Point mutations in a nanobody against a Mucorales DUF336-domain protein

The starting design is a 124-residue nanobody (VHH) modelled against a DUF336-domain-containing protein from Mucorales, with CDR2 lying along the target's N-terminal helix. All structures and binding effects described here are computational predictions, not measurements.

Target sequence: MAVQEAQKLLEKIEEQEQRLQFDTFSSQDALEIGQLILKHVQNDHGNRPVAIDITANGMCVFRFAMDGTSPDNEAWIKRKSNTVNRFRHSSYWMGNSLIVKGRTLEQGSFISEYDYATHGGSFPLHVKNVGMIGTITVTGLKQWEDHGVIVASLEEYLTSK

Starting design: QVQLVESGGGLVQTGDSLRLSCAASGRTSSLDSMGWFRQAPGKERELVAAILFETESEYYADFAKGRFTISRDNAKNMLYLRMSSLKPEDTAVYYCAAGDREDIDLSPSGFNYWGQGTQVTVSS

Co-folded model of the target and the binder:
Amino acid sequence: MAVQEAQKLLEKIEEQEQRLQFDTFSSQDALEIGQLILKHVQNDHGNRPVAIDITANGMCVFRFAMDGTSPDNEAWIKRKSNTVNRFRHSSYWMGNSLIVKGRTLEQGSFISEYDYATHGGSFPLHVKNVGMIGTITVTGLKQWEDHGVIVASLEEYLTSK
Amino acid sequence: QVQLVESGGGLVQTGDSLRLSCAASGRTSSLDSMGWFRQAPGKERELVAAILFETESEYYADFAKGRFTISRDNAKNMLYLRMSSLKPEDTAVYYCAAGDREDIDLSPSGFNYWGQGTQVTVSS
């Protein structure tokens, strides 16, 4: 049951990662996506507190932490984004791939969960014909909700652009 | 703490349809699953249908497949069970259940919160 559920998620996440990519990217895009994430948290998740980071080309281009978040959320941002930067897949993809393979992060890649989180909530920032240039990270909700609010925001933004 | 309140039960005739509702209140943001169970006199509580929030996967007992539909309205914190083609053997107390566990377990022990139940009686 757990492996079957994870396989369904992997197929969905892979489709999202292939489709939700930018033609071009600037700091203005980051600002607008960050604001869309906050809108979706308000509308769809009861305005529960989140922290958001968008990092492109090694630089934070958007960061916001709602009241009710803490320094623990800063650690979650770092650990989730480390996973995306290393494996070039969303942190949600990585967590489900480990379930399907029956492995822990330490067993498969010889790295520590102190530095890498495989929970949903960090997503590759991809520019077509360039590759991955950064990450979009959310922490504070259930892991599928952290991932889902990023995806919903990208779907809205990229179809309106 | 999560509270669950069922409604929509009653007396109906064979072949009728009925919609059960379950209102969830309290700390519902912690939930990862909800489902319906039933218990007929002298029988054990059994799964009718469940939904996993992460994947939106729906699971049905064999007797429910093709006749019952589970659904959820997340914005209203409501769970529904639409029952059609009802038979006398569907007579039971129907319970709403919710879980906040990480493991997938659709037995009664996999659910932490329970409603008081609503009686469904299907006459010939």

Numbering is sequential along each chain, with no antibody scheme applied. The binder's CDR2 meets the target's Met1, Glu5, Lys8, Leu9, Tyr92 and Trp144. CDR1 reaches the target's Arg48, Lys142 and Trp144, while CDR3 rests on Met1 and Glu5. Each candidate carries one binder mutation and is compared with the template, the best design so far.

(1) Leucine 31 to phenylalanine, in CDR1. Leu31 only grazes the target's Lys142 and Trp144. Relative to the template, the mutation is predicted to leave complex formation essentially unaffected. The ring is just as peripheral, so its extra bulk probably adds little. Leu31 stays.

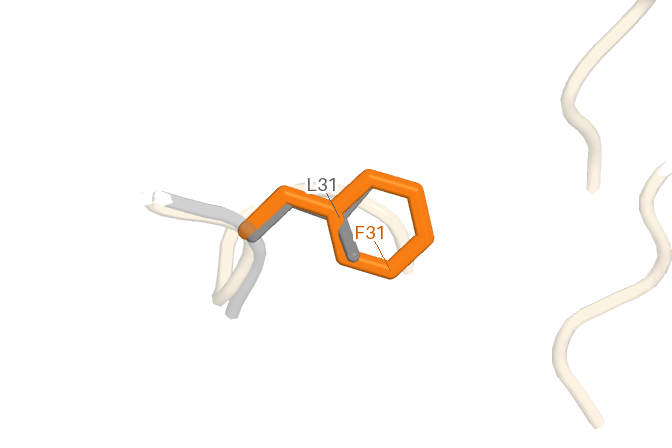
Leucine 31 to phenylalanine, with no target residue near enough to draw; close-ups show the old side chain in gray, the new in orange and target residues in blue. Dashes in these pictures mark polar contacts in a single prediction; some don't hold up in repeat predictions, and the text doesn't count them.

(2) Serine 57 to isoleucine, in CDR2. Ser57 hydrogen-bonds to the target's Glu5 and Lys8. In this variant, predicted recognition is far poorer than in the template. No reliable complex emerges, plausibly because a branched hydrocarbon cannot replace a hydroxyl between charged partners. Ser57 stays.

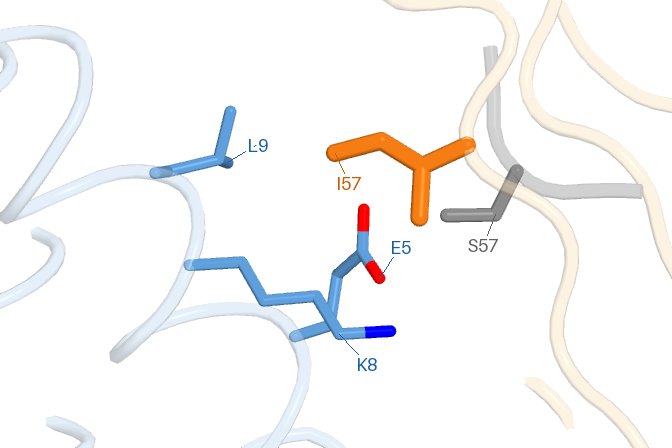
Serine 57 to isoleucine, with target Glu5, Lys8 and Leu9.

(3) Leucine 52 to phenylalanine, in CDR2. Leu52 lies against the target's Glu5. Bearing this mutation, the binder is expected to bind much less strongly. Its placement becomes uncertain, suggesting that a rigid ring is too large here. Leu52 is retained.

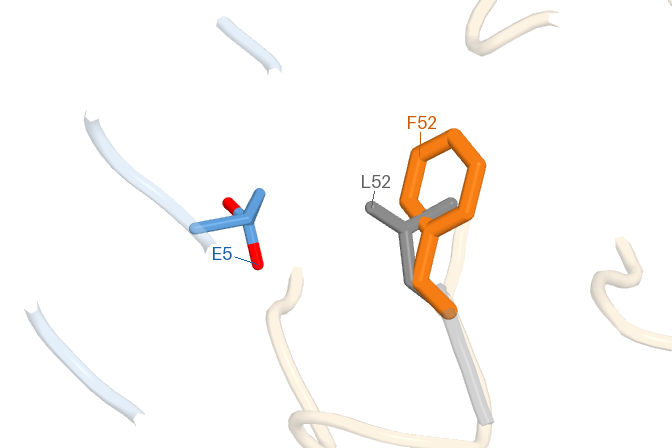
Leucine 52 to phenylalanine, overlaid on the template's pose, with target Glu5.

(4) Serine 29 to arginine, in CDR1. Ser29 rests against the target's Arg48. The mutation seems, in the model, to strongly disfavor complex formation. No dependable binding mode is found, and repulsion between the two arginines is a possible cause. The template is unchanged.

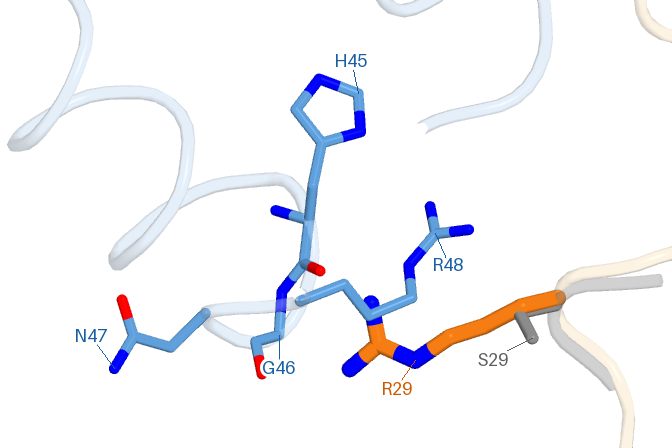
Serine 29 to arginine, overlaid on the template's pose, with target His45, Gly46, Asn47 and Arg48.

(5) Aspartate 105 to threonine, in CDR3. Asp105 has no persistent contact with the target. Computed recognition is far poorer than in the template. The binder has no well-defined position, which direct contacts do not explain; Asp105 may shape the loop that presents Ile104 and Leu106. It is retained.

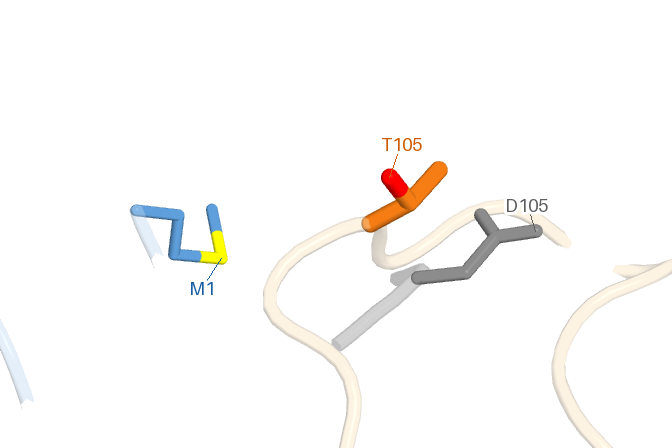
Aspartate 105 to threonine, overlaid on the template's pose, with target Met1.

(6) Serine 29 to tyrosine. The serine's only target partner is Arg48. With this mutation, the binder is predicted to bind more strongly. Tyr29 covers the target's His45, Gly46 and Arg48, probably because a flat ring suits this loop surface. The binder's Ser30 trades its backbone hydrogen bond to Lys142 for a hydrogen bond to Arg48. Its Glu54 leaves Trp144 and gains a backbone hydrogen bond with Lys12, and its Thr55 meets Lys8. This candidate becomes the template.

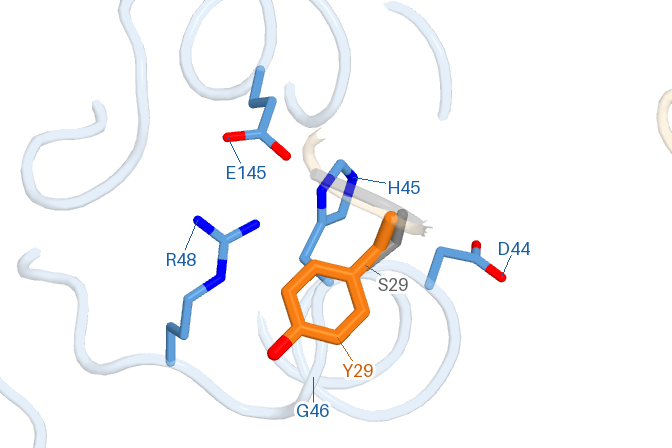
Serine 29 to tyrosine, the old binder overlaid on the new pose, with target Asp44, His45, Gly46, Arg48 and Glu145.

(7) Tyrosine 29 to tryptophan. Tyr29 spans the target's His45, Gly46 and Arg48. The mutation appears to leave predicted complex formation about the same. Trp29 touches only Arg48. The binder loses its hydrogen bonds to Arg48 and Lys12, but Ser30 replaces Asp100 as the partner of the target's Lys142, Glu54 returns to Trp144, and Ile104 reaches Ala2. These exchanges may roughly cancel. Tyr29 stays.

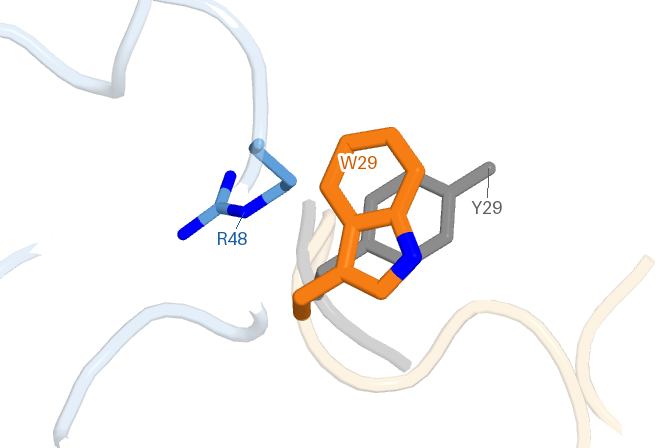
Tyrosine 29 to tryptophan, the old binder overlaid on the new pose, with target Arg48.

(8) Leucine 52 to isoleucine. Leu52 sits against the target's Glu5. Modelled recognition is poorer than in the template. Ile52 hardly reaches Glu5, so branching nearer the backbone may fit less well in this setting. Leu52 stays.

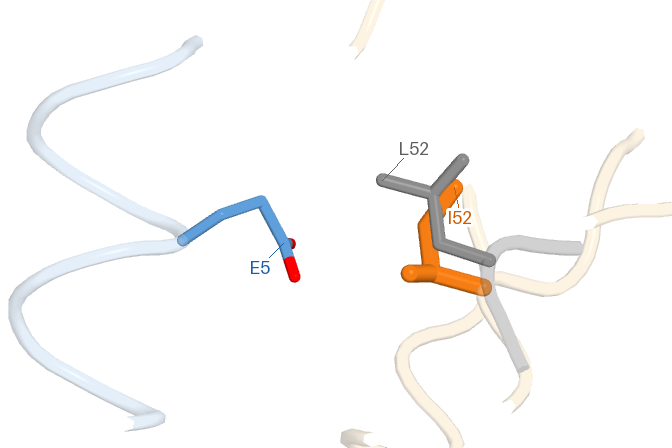
Leucine 52 to isoleucine, with target Glu5.

(9) Tyrosine 59 to arginine, in CDR2. Tyr59 lies on the target's Met1 and Glu5 and hydrogen-bonds to the latter. The mutated binder is expected to bind much less strongly. No credible arrangement is obtained. Although arginine could pair with Glu5, it probably cannot replace the ring's packing. Tyr59 is retained.

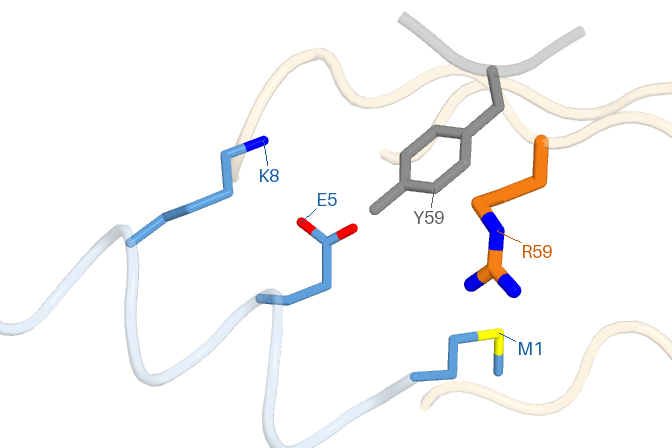
Tyrosine 59 to arginine, with target Met1, Glu5 and Lys8.

(10) Aspartate 32 to arginine, in CDR1. Asp32 contacts the target's Trp144. Relative to the template, the mutation is predicted to strongly favor complex formation. Arg32 keeps that contact and adds a hydrogen bond to the target's Tyr92. The binder's Ser30 gains a backbone hydrogen bond with Trp144 and Glu54 touches that residue again, while Asp100 loses its bond to Lys142. A long, cationic side chain likely suits the electron-rich indole better than a carboxylate does. This candidate becomes the template.

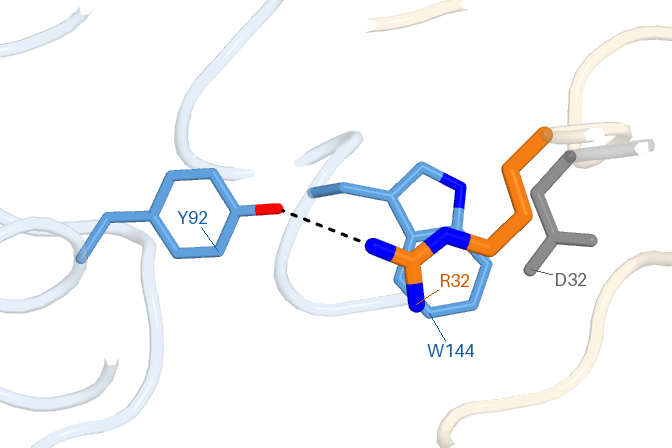
Aspartate 32 to arginine, with target Tyr92 and Trp144.

(11) Serine 57 to aspartate. The serine bridges the target's Glu5 and Lys8 through hydrogen bonds. Predicted recognition is far poorer than in the template. The complex is not reliably placed. Repulsion from Glu5 may outweigh attraction to Lys8, whereas a hydroxyl can serve both. Ser57 stays.

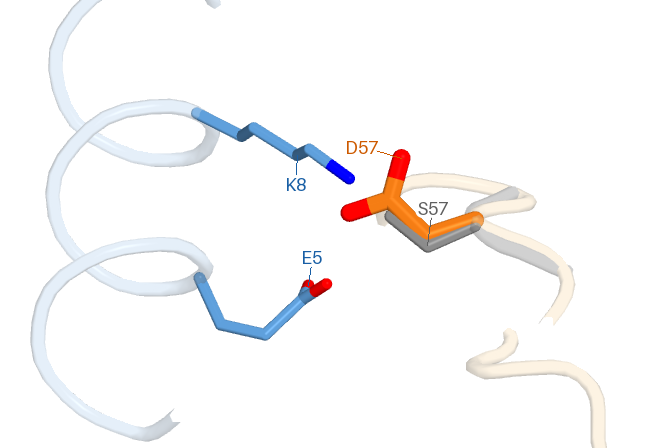
Serine 57 to aspartate, overlaid on the template's pose, with target Glu5 and Lys8.

(12) Aspartate 100 to isoleucine, in CDR3. Asp100 lightly brushes the target's Lys142 and Trp144. Bearing this mutation, the binder is computed to bind much less strongly. Ile100 only skims Trp144, and the binder's Ser30 and Glu54 both lose their contacts with it. The aspartate may therefore help to organize the neighboring loops. It is retained.

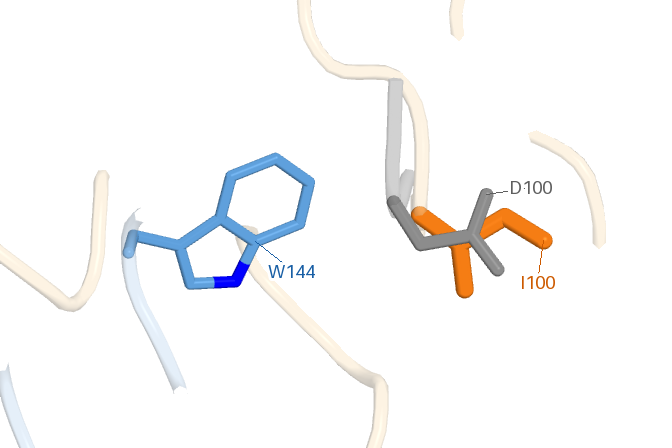
Aspartate 100 to isoleucine, with target Trp144.

(13) Leucine 52 to isoleucine, now alongside Arg32. Leu52 still contacts the target's Glu5. The mutation seems to leave modelled complex formation largely unaffected. Unlike in candidate 8, Ile52 stays against Glu5, suggesting that its fit depends on the rest of the interface. Leu52 stays.

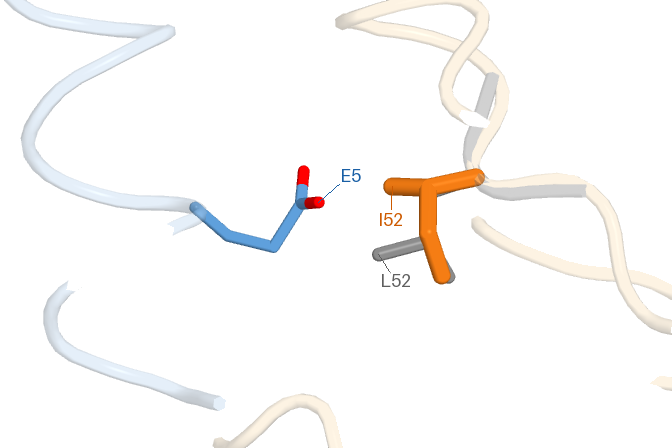
Leucine 52 to isoleucine in the Arg32 template, with target Glu5.

(14) Leucine 52 to glycine. The leucine side chain covers part of the target's Glu5. Computed recognition is far poorer than in the template. No trustworthy binding mode remains, perhaps because removing the side chain leaves a gap and loosens CDR2. Leu52 is retained.

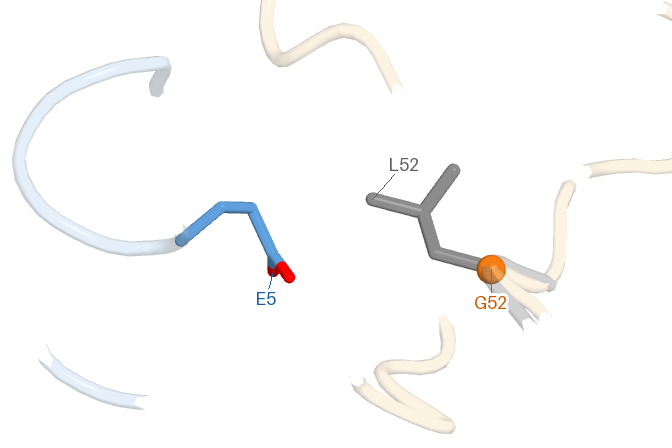
Leucine 52 to glycine, overlaid on the template's pose, with target Glu5.

(15) Tyrosine 29 to asparagine. The ring lies across the target's His45, Gly46 and Arg48. The mutated binder is predicted to bind less strongly. Asn29 touches Asp44 instead, and the binder's Glu54 loses Trp144. A small amide apparently offers this loop less than an aromatic face does. Tyr29 stays.

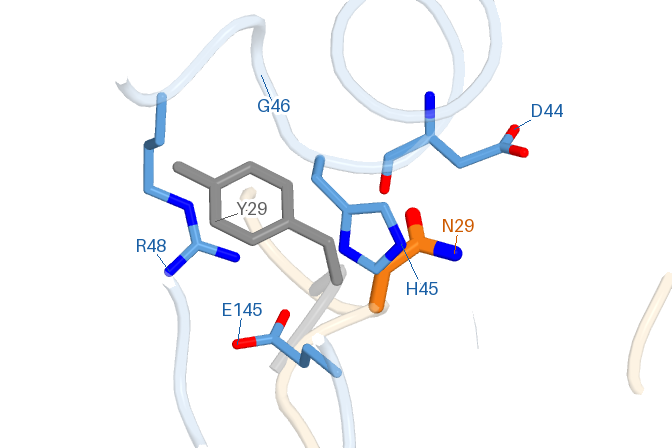
Tyrosine 29 to asparagine, with target Asp44, His45, Gly46, Arg48 and Glu145.

(16) Threonine 55 to glutamate, in CDR2. Thr55 hydrogen-bonds to the target's Glu5 and rests on Lys8 and Leu9. The mutation is expected to strongly disfavor complex formation. The binder's position becomes uncertain, probably because a hydrogen-bond donor gives way to a like charge beside Glu5. Thr55 is retained.

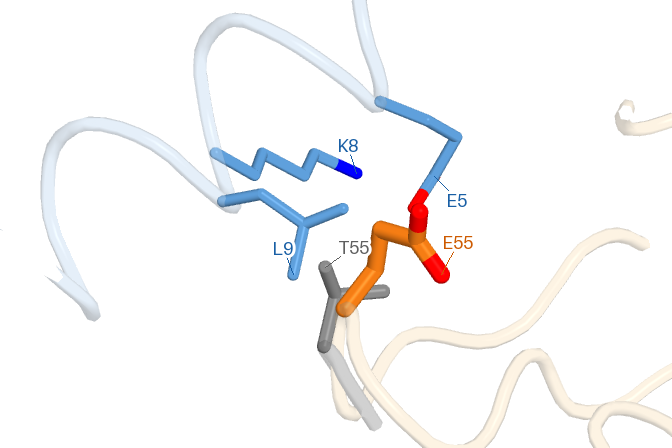
Threonine 55 to glutamate, overlaid on the template's pose, with target Glu5, Lys8 and Leu9.

(17) Leucine 52 to serine. Leu52 presses against the target's Glu5. Predicted recognition is far poorer than in the template. Ser52 hydrogen-bonds to Glu5, but the binder's Ser57 loses its own bond there, Tyr59 shifts its packing from Glu5 to Gln4, and Ser30 loses its bond to Trp144. The new polar contact seems a poor exchange for aliphatic bulk. Leu52 stays.

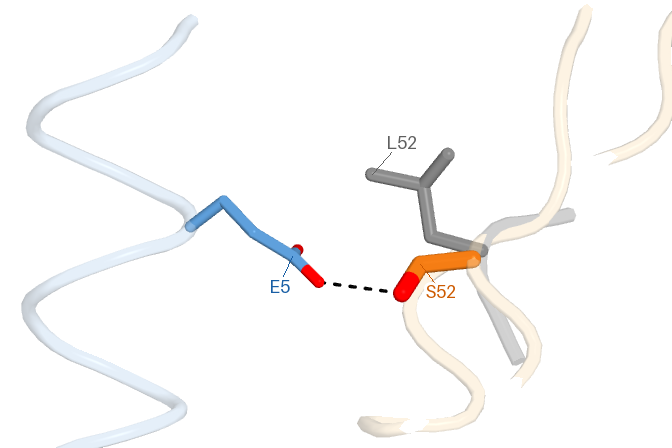
Leucine 52 to serine, with target Glu5.

The best design overall is candidate 10, carrying serine 29 to tyrosine and aspartate 32 to arginine. Its interface is modelled with confidence, and it is predicted to bind far better than the starting design.

Final design: QVQLVESGGGLVQTGDSLRLSCAASGRTYSLRSMGWFRQAPGKERELVAAILFETESEYYADFAKGRFTISRDNAKNMLYLRMSSLKPEDTAVYYCAAGDREDIDLSPSGFNYWGQGTQVTVSS

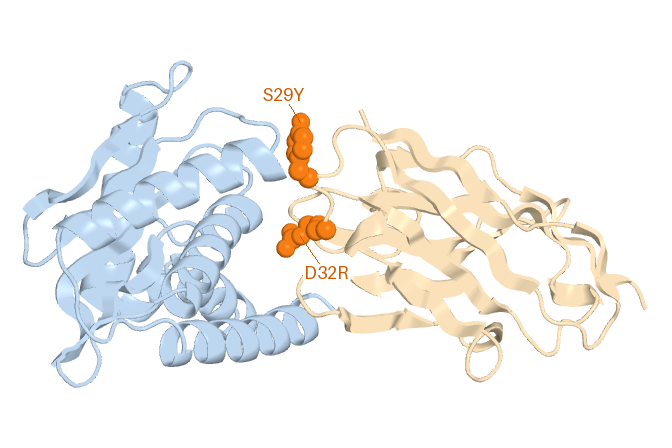
The final complex, with the target in pale blue, the binder in pale orange and the side chains that differ from the start as orange spheres.

Along the target's N-terminal helix, the predictions favor neutral hydroxyl groups around Glu5, supplied by the binder's Thr55, Ser57 and Tyr59. Binder position 52 needs a medium-sized aliphatic side chain, with leucine the most consistent choice. Tyr59, Ile104 and Leu106 cover the target's Met1.

Around the target's Tyr92 and Trp144, the predictions favor arginine at binder position 32, accompanied by Ser30, Glu54 and Glu102, the last also hydrogen-bonding to the target's Gln143. The target loop from His45 to Arg48 is best met by an aromatic residue at binder position 29.

The predictions argue against acidic residues at binder positions 55 and 57, isoleucine at 57, arginine at 29 or 59, and a ring or a very small residue at 52. They also favor keeping the binder's Asp100 and Asp105, although these scarcely contact the target.